Interviewer: The target is a YlxR domain-containing protein from Actinomycetota: MATPQRTCIGCRRRQPQSDLVRLVADHGRVRTARRGAPGRGAYLCADVACLEAADGRHAFARAFRGPVTLDASVREAVAQRDEDERR

The starting binder is a nanobody, numbered sequentially along its chain: QLQLVESGGGLVQPGGSLRLSCEASGSISGISYRAWYRQAPGKQRELVAWILSSGLIKYADSVKGRFTISRDNAKNTVYLQMNSLRPEDTAIYYCAAKTLGDYGPTRHWGKGTPVTVSS

The two are predicted to dock like this:
């Protein structure tokens, strides 16, 4: 079976779920989550361009059906993973 | 499209300082990320520092406390202030940026500016 496909909320392209960062909201705060963590999930490419596009489109609020705040650790994790893939 | 032009490199004594500039022109509205990388002869290109459009900054451990990344959004320019330079900082320094276009994320590179730290 092929890896499940999910849509990146930043660039809106479909990607294998294994290539995406899963995000969840907990009491209005968005954080990264491991596969299988409970709660509504949103997905984002491990790419800072997609992160910043999602923010500018208010995609996090739409995905989590309400106002949310990104943990600083989300931006740091995406940026770190983006840098690692460049190498 | 997006163009990045570095300046400010040169020859400097150990312990000296240089300030690099990188001006972006063309399609600048989608820039989410600006960064400095460097590549010494025979080595892999390595990250020196980045700054996100949100203002979040990160430095490589080897330059923390000595280098400072900053930006002037009115001039579409990022800077790298390099203090307490050492011979191991000798490299070609590259400016980089990321944009999100119709075909997904794209990384753009400048042509590089050489920095030599030598007696």
């Amino acid at each position: 079976m092929a890896t499940p496909q999910r849509t990146c909320i930043g660039c809106r392209r479909r990607q294998p779920q294994s290539d995406l960062v899963r995000l969840v909201a907990d009491h209005g705060r968005v954080r990264t989550a491991r596969r299988g963590a409970p709660g509504r999930g949103a997905y984002l490419c491990a790419d800072v361009a997609c992160l910043e596009a999602a923010d500018g489109r208010h995609a996090f609020a739409r995905a989590f059906r309400g106002p949310v705040t990104l943990d600083a650790s989300v931006r740091e994790a995406v940026a770190q993973r983006d840098e690692d893939e460049r190498r | 499209q997006l163009q990045l032009v570095e300046s400010g490199g040169g020859l400097v004594q150990p312990g000296g300082s240089l300030r690099l500039s990188c001006e972006a022109s063309g399609s600048i509205s989608g820039i989410s990320y600006r960064a400095w990388y460097r590549q010494a002869p025979g080595k892999q290109r390595e990250l020196v520092a980045w700054i996100l459009s949100s203002g979040l900054i990160k430095y490589a451990d080897s330059v923390k406390g000595r280098f400072t990344i900053s930006r002037d959004n009115a001039k579409n320019t990022v800077y790298l202030q390099m203090n307490s330079l050492r011979p191991e900082d000798t490299a070609i320094y590259y400016c980089a940026a990321k944009t999100l276009g119709d075909y997904g994320p794209t990384r753009h590179w400048g042509k590089g500016t050489p920095v030599t730290v030598s007696s």

How does it sit?

Designer: Its CDR1 residues S32 and Y33 rest against target E52 and V48. In CDR2, W50, L52 and L56 lie on target A79, V48 and R75, while S53 and K58 hydrogen-bond to target E52 and Q80. In CDR3, K98 forms salt bridges with target D47 and D82, and R107 with D82. The framework reaches target E83 and R86. These structures, like every effect on binding I describe, are computational predictions rather than measurements.

Interviewer: With that as the template, what does G104I+R107L do in CDR3?

Designer: Predicted binding is weaker. In the template, G104 only grazes target R13, and R107 pairs with target D82. Leucine cannot keep that salt bridge, which may matter, but the mutant has no reliable pose to inspect.

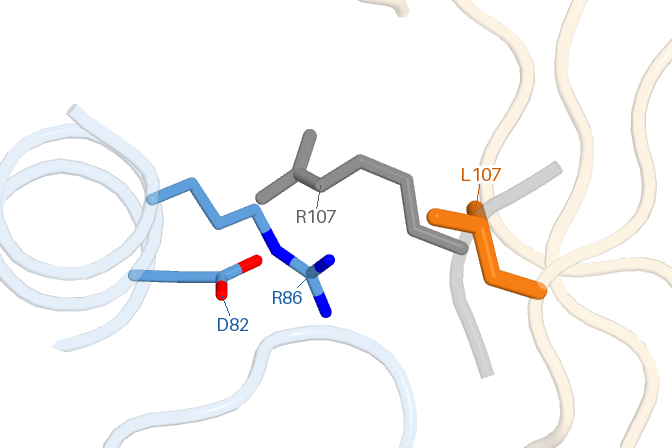
R107L near target D82 and R86, with the old side chain gray, the new one orange and target residues blue. Each close-up shows one of several predicted models, with close polar atoms joined by dashes; the description keeps to bonds found in a majority of the models.

Interviewer: And K98D+R107G?

Designer: It is expected to be a weaker binder, and its placement is uncertain. Both original side chains offer positive charge to the target's D47 and D82 patch. Removing one charge and reversing the other plausibly turns attraction into repulsion.

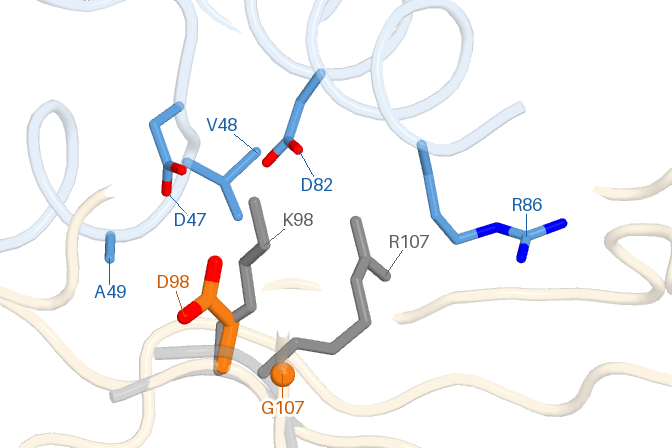
K98D+R107G laid onto the template's pose, near target D47 and D82.

Interviewer: What about L56I+L100F?

Designer: Predicted binding weakens. The leucines touch target R75 from CDR2 and target C11 from CDR3. Both replacements remain hydrophobic, so shape may be the issue, though without a dependable pose the contacts cannot say.

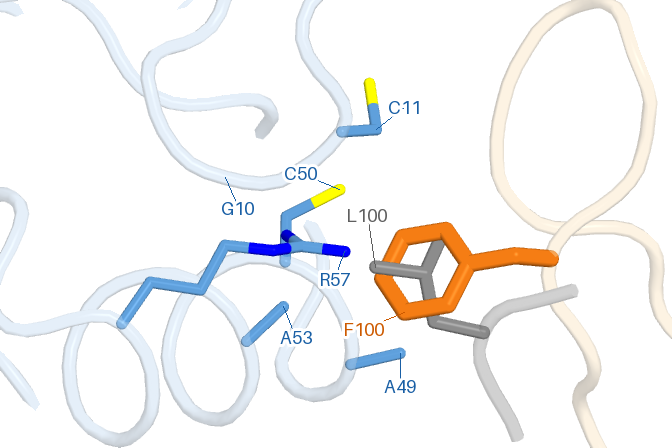
L100F among target C11, A49, C50 and A53.

Interviewer: How does W50I+R107Y fare?

Designer: A weaker binder is expected. Isoleucine offers less surface than the tryptophan lying on target A79, and tyrosine lacks the charge to pair with target D82. Either could contribute, and the mutant cannot be placed with confidence.

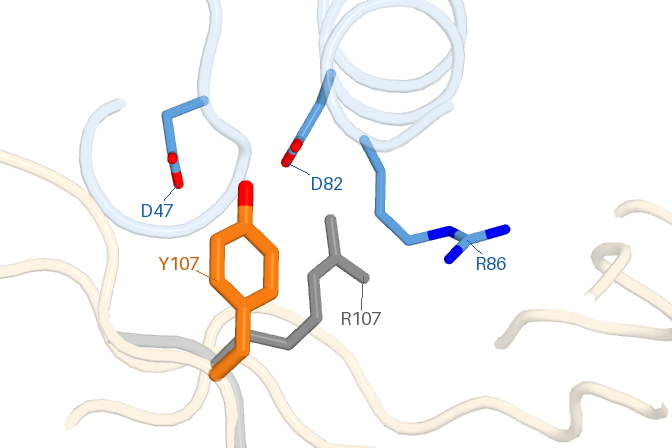
R107Y laid onto the template's pose, near target D47, D82 and R86.

Interviewer: And S54F+L56N, both in CDR2?

Designer: Predicted binding is weaker, so the starting design remains the template. S54 skims target E52 and R75, where a phenyl ring may fit poorly, and asparagine offers R75 less nonpolar surface than leucine. With no trustworthy pose, both explanations are guesses.

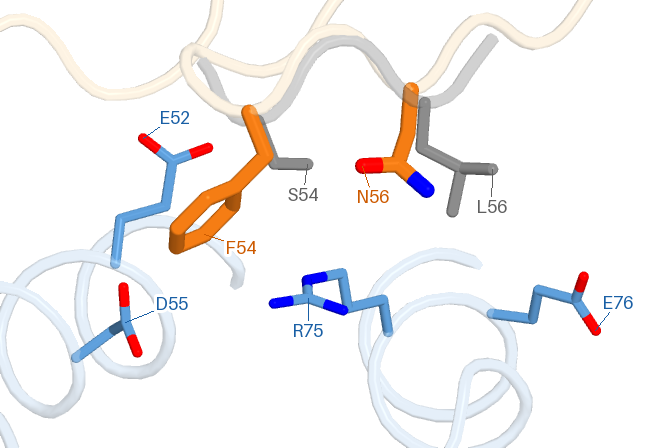
S54F+L56N beside target E52, D55, R75 and E76.

Interviewer: What happens with S53R+L56H?

Designer: This is expected to be a stronger binder, and it becomes the template. R53 lies against target E52, replacing serine's hydrogen bond, and its positive charge may suit that acid. H56 keeps the packing on target R75 and adds a hydrogen bond. The pose shifts: framework Y37 and Q44 gain hydrogen bonds to target E83 and R87, while R45 loses its backbone bond to target R86. Neither mutation can take sole credit.

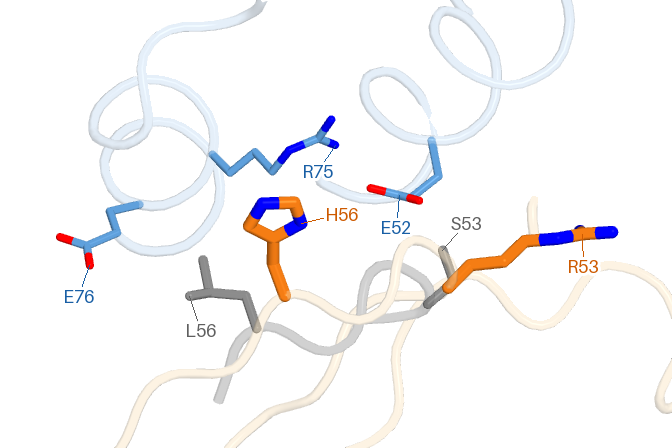
S53R+L56H with target E52, R75 and E76.

Interviewer: What does W50D+Y103L do?

Designer: Predicted binding is far weaker. In the template, W50 covers target A79, and CDR3's Y103 lies across target C11, R13, A49 and C50. No reliable pose emerges, but losing two aromatic rings and adding an acid near an acid-rich helix could both be costly.

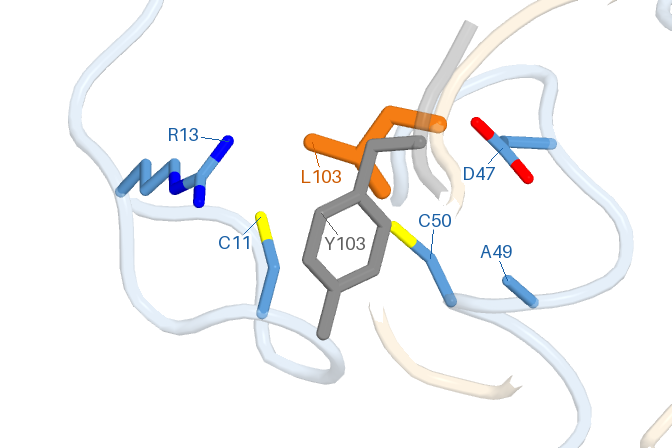
Y103L laid onto the template's pose, near target C11, R13, A49 and C50.

Interviewer: And S32A alone, in CDR1?

Designer: Predicted binding is stronger, and A32 joins the template. Serine and alanine both rest on target E52, so the contacts don't explain the gain. Perhaps a methyl group is easier to bury here than a hydroxyl.

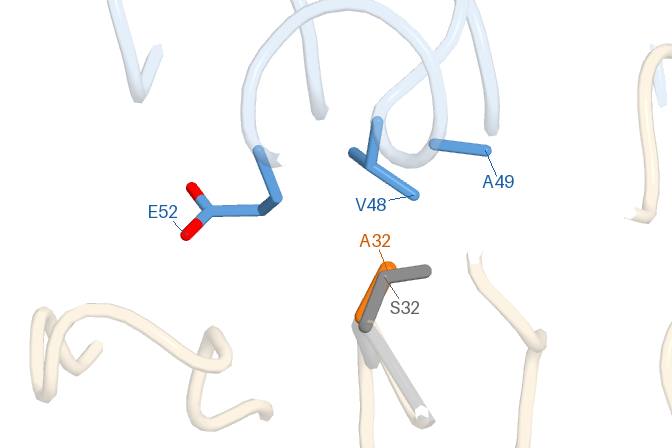
S32A beside target V48, A49 and E52.

Interviewer: How about H56W+L100I?

Designer: That mutant is expected to be a much weaker binder. W56 spreads over target R75, E76 and A79 but gives up histidine's hydrogen bond. Binder residue 100 moves from target E52 and A53 to A49 and C50. The pose shifts, separating binder A32 from target E52 and binder Y37 from target E83, losses that may outweigh the new packing.

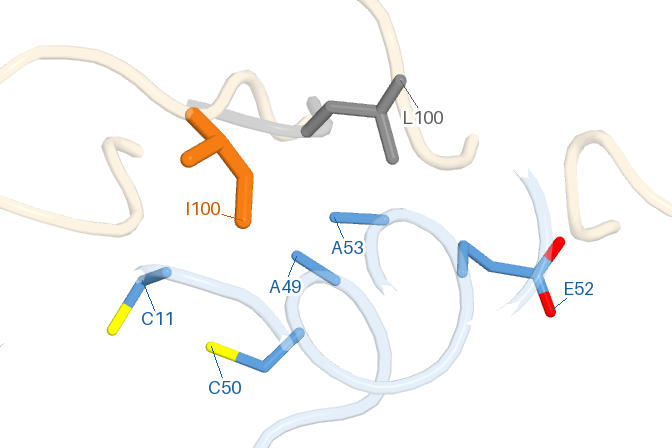
L100I with target A49, C50, E52 and A53.

Interviewer: And H56W+R107E?

Designer: Here predicted binding is weaker. W56 covers the same three target residues. In this template, R107 bridges to target D82 and E83 while sitting near the like charge of target R86. Glutamate pairs with R86 instead, abandoning both acids, and the pose shifts. That may be a poor trade, though the two mutations' effects cannot be separated.

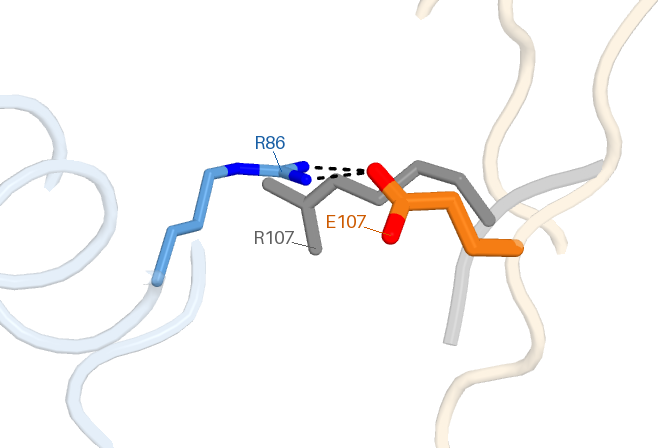
R107E near target R86, with the old binder laid onto the new pose.

Interviewer: What comes of L52H+H56Q?

Designer: A far weaker binder is expected. L52 nestles against target V48, E52 and R75, and H56 hydrogen-bonds to R75. A polar ring may suit leucine's niche badly, and glutamine is more flexible than the histidine it replaces, but the mutant's pose is too uncertain to tell.

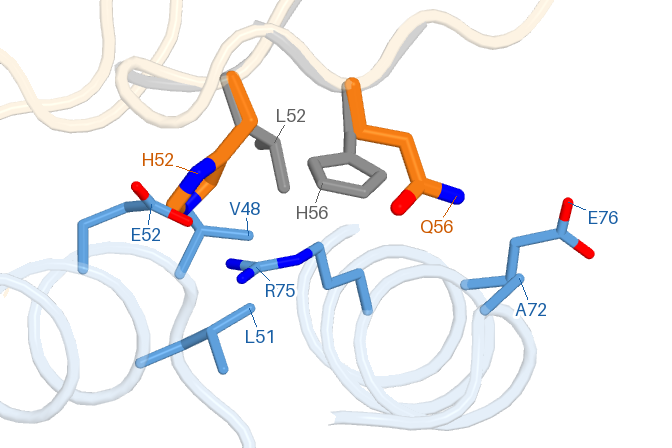
L52H+H56Q laid onto the template's pose, near target V48, E52 and R75.

Interviewer: What about Y33A+H56W?

Designer: Predicted binding is far stronger, and both mutations enter the template. A33 only brushes target V48, where tyrosine sat, and W56 spans target R75, E76 and A79. Binder W50 leaves E76 and A79 for V48, while binder R45 and R53 gain backbone hydrogen bonds to target R86 and E52. Since W56 also appears in two losing mutants, my inference is that its broad ring pays off when a small residue 33 lets the binder settle.

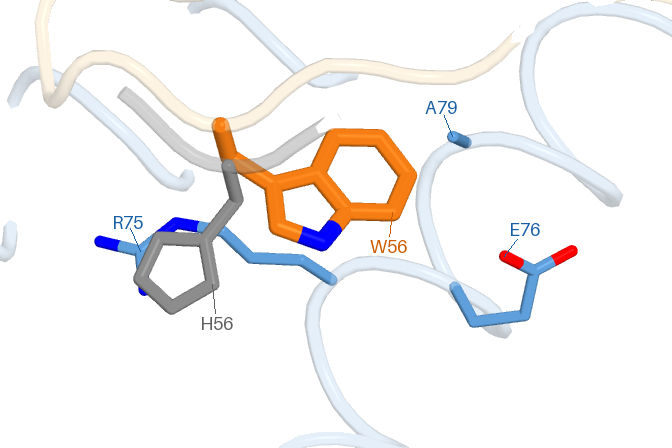
H56W with target R75, E76 and A79.

Interviewer: And A33M+P105W?

Designer: It is expected to be a much weaker binder. Methionine, despite its length, still hardly reaches target V48. In CDR3, W105 adds target A49 and A53 to proline's contacts with D47 and C50, yet framework Y37 loses target E83 and R86. Extra bulk in the loops may pry the framework away.

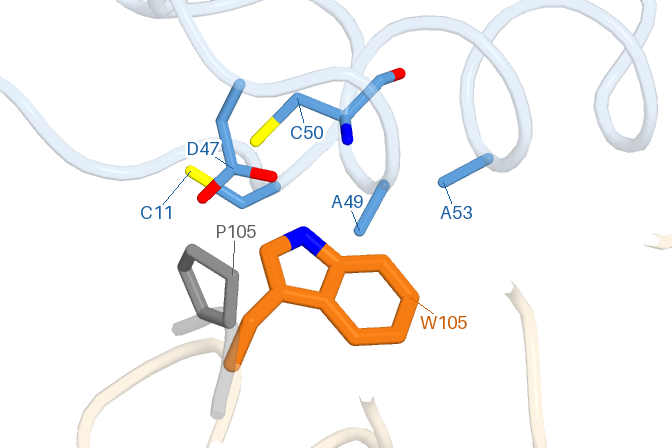
P105W among target D47, A49, C50 and A53.

Interviewer: How does W56R+Y103G do?

Designer: Predicted binding is much weaker. R56 still touches target R75, but brings like charges together and leaves target E76 and A79. G103 makes a backbone hydrogen bond to target R13, which tyrosine only skimmed in this template. Binder Y37 again loses target E83 and R86. Repulsion and lost packing are plausible causes.

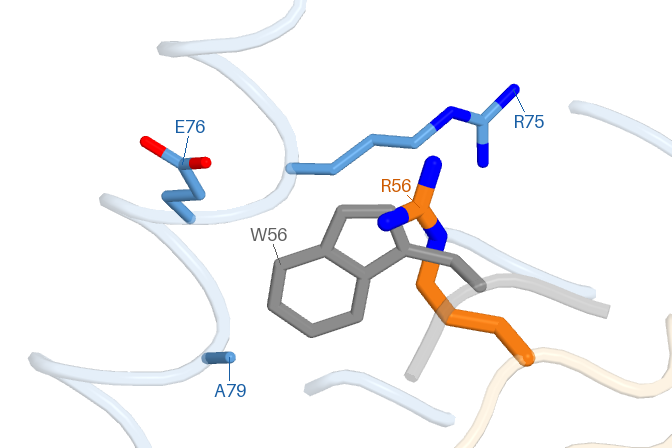
W56R beside target R75, E76 and A79.

Interviewer: What about A33Y+K58R?

Designer: The prediction is a far weaker binder. In CDR2, R58 keeps lysine's salt bridge to target E76, adds one to E83, and reaches A79 and Q80. Binder Y33 returns to target V48, while binder Y37 loses target E83 and R86. The restored tyrosine may prevent close seating, or arginine may compete with Y37 for E83.

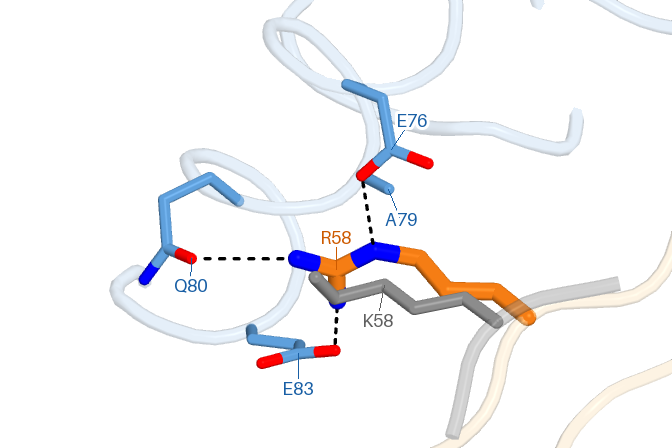
K58R with target E76, A79, Q80 and E83.

Interviewer: And L52I alone?

Designer: Predicted binding is far weaker. Leucine fits against target V48 and E52, whereas isoleucine scarcely meets either. Despite some new packing elsewhere, binder R53 loses its backbone hydrogen bond to target E52, and binder S54 its hydrogen bond to target R75. Branching closer to the backbone probably disturbs this stretch of CDR2.

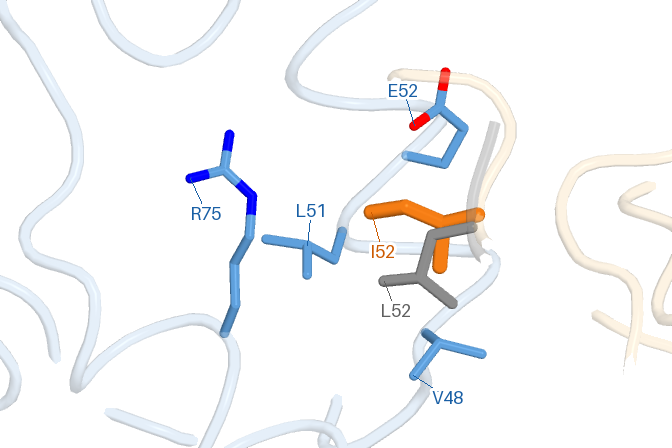
L52I near target V48, L51, E52 and R75.

Interviewer: Which design comes out best overall?

Designer: The one carrying S32A+Y33A+S53R+L56W, which has a confidently modelled interface and is expected to be a far stronger binder than the start: QLQLVESGGGLVQPGGSLRLSCEASGSISGIAARAWYRQAPGKQRELVAWILRSGWIKYADSVKGRFTISRDNAKNTVYLQMNSLRPEDTAIYYCAAKTLGDYGPTRHWGKGTPVTVSS

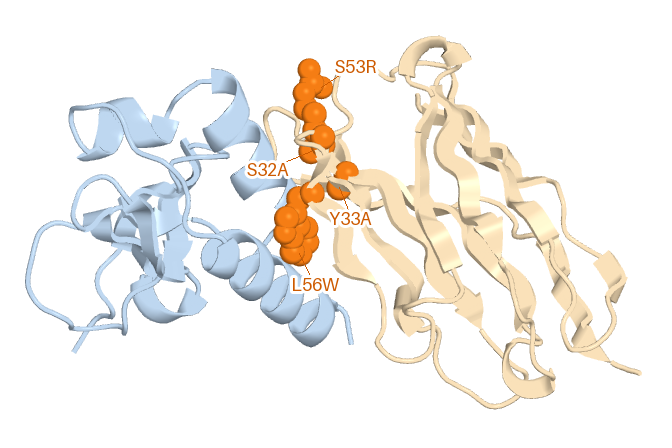
The final complex, with the target pale blue, the binder pale orange and side chains that differ from the start as orange spheres.

Interviewer: So what does this target want from a binder?

Designer: The predictions favor a CDR2 fitted closely to the target's helices. Leucine at binder position 52, against target V48 and E52, has the clearest support, since even isoleucine fares badly. Around it, binder W50 meets target V48, R53 and S54 hydrogen-bond to target E52, and K58 pairs with target E76. A broad aromatic at binder position 56, covering target R75, E76 and A79, is favored together with alanine at 33. Alanine at 32 helps as a single mutation.

In CDR3, the predictions favor keeping positive K98 and R107 opposite target D47 and D82, with L100 and P105 against the target's cysteines, although that evidence comes from paired mutations. They disfavor mutants that remove those charges, shrink W50, put arginine at 56 beside target R75, or return bulk to 33. They also warn against adding local contacts at the expense of framework Y37's hold on target E83, which many of the losing mutants give up.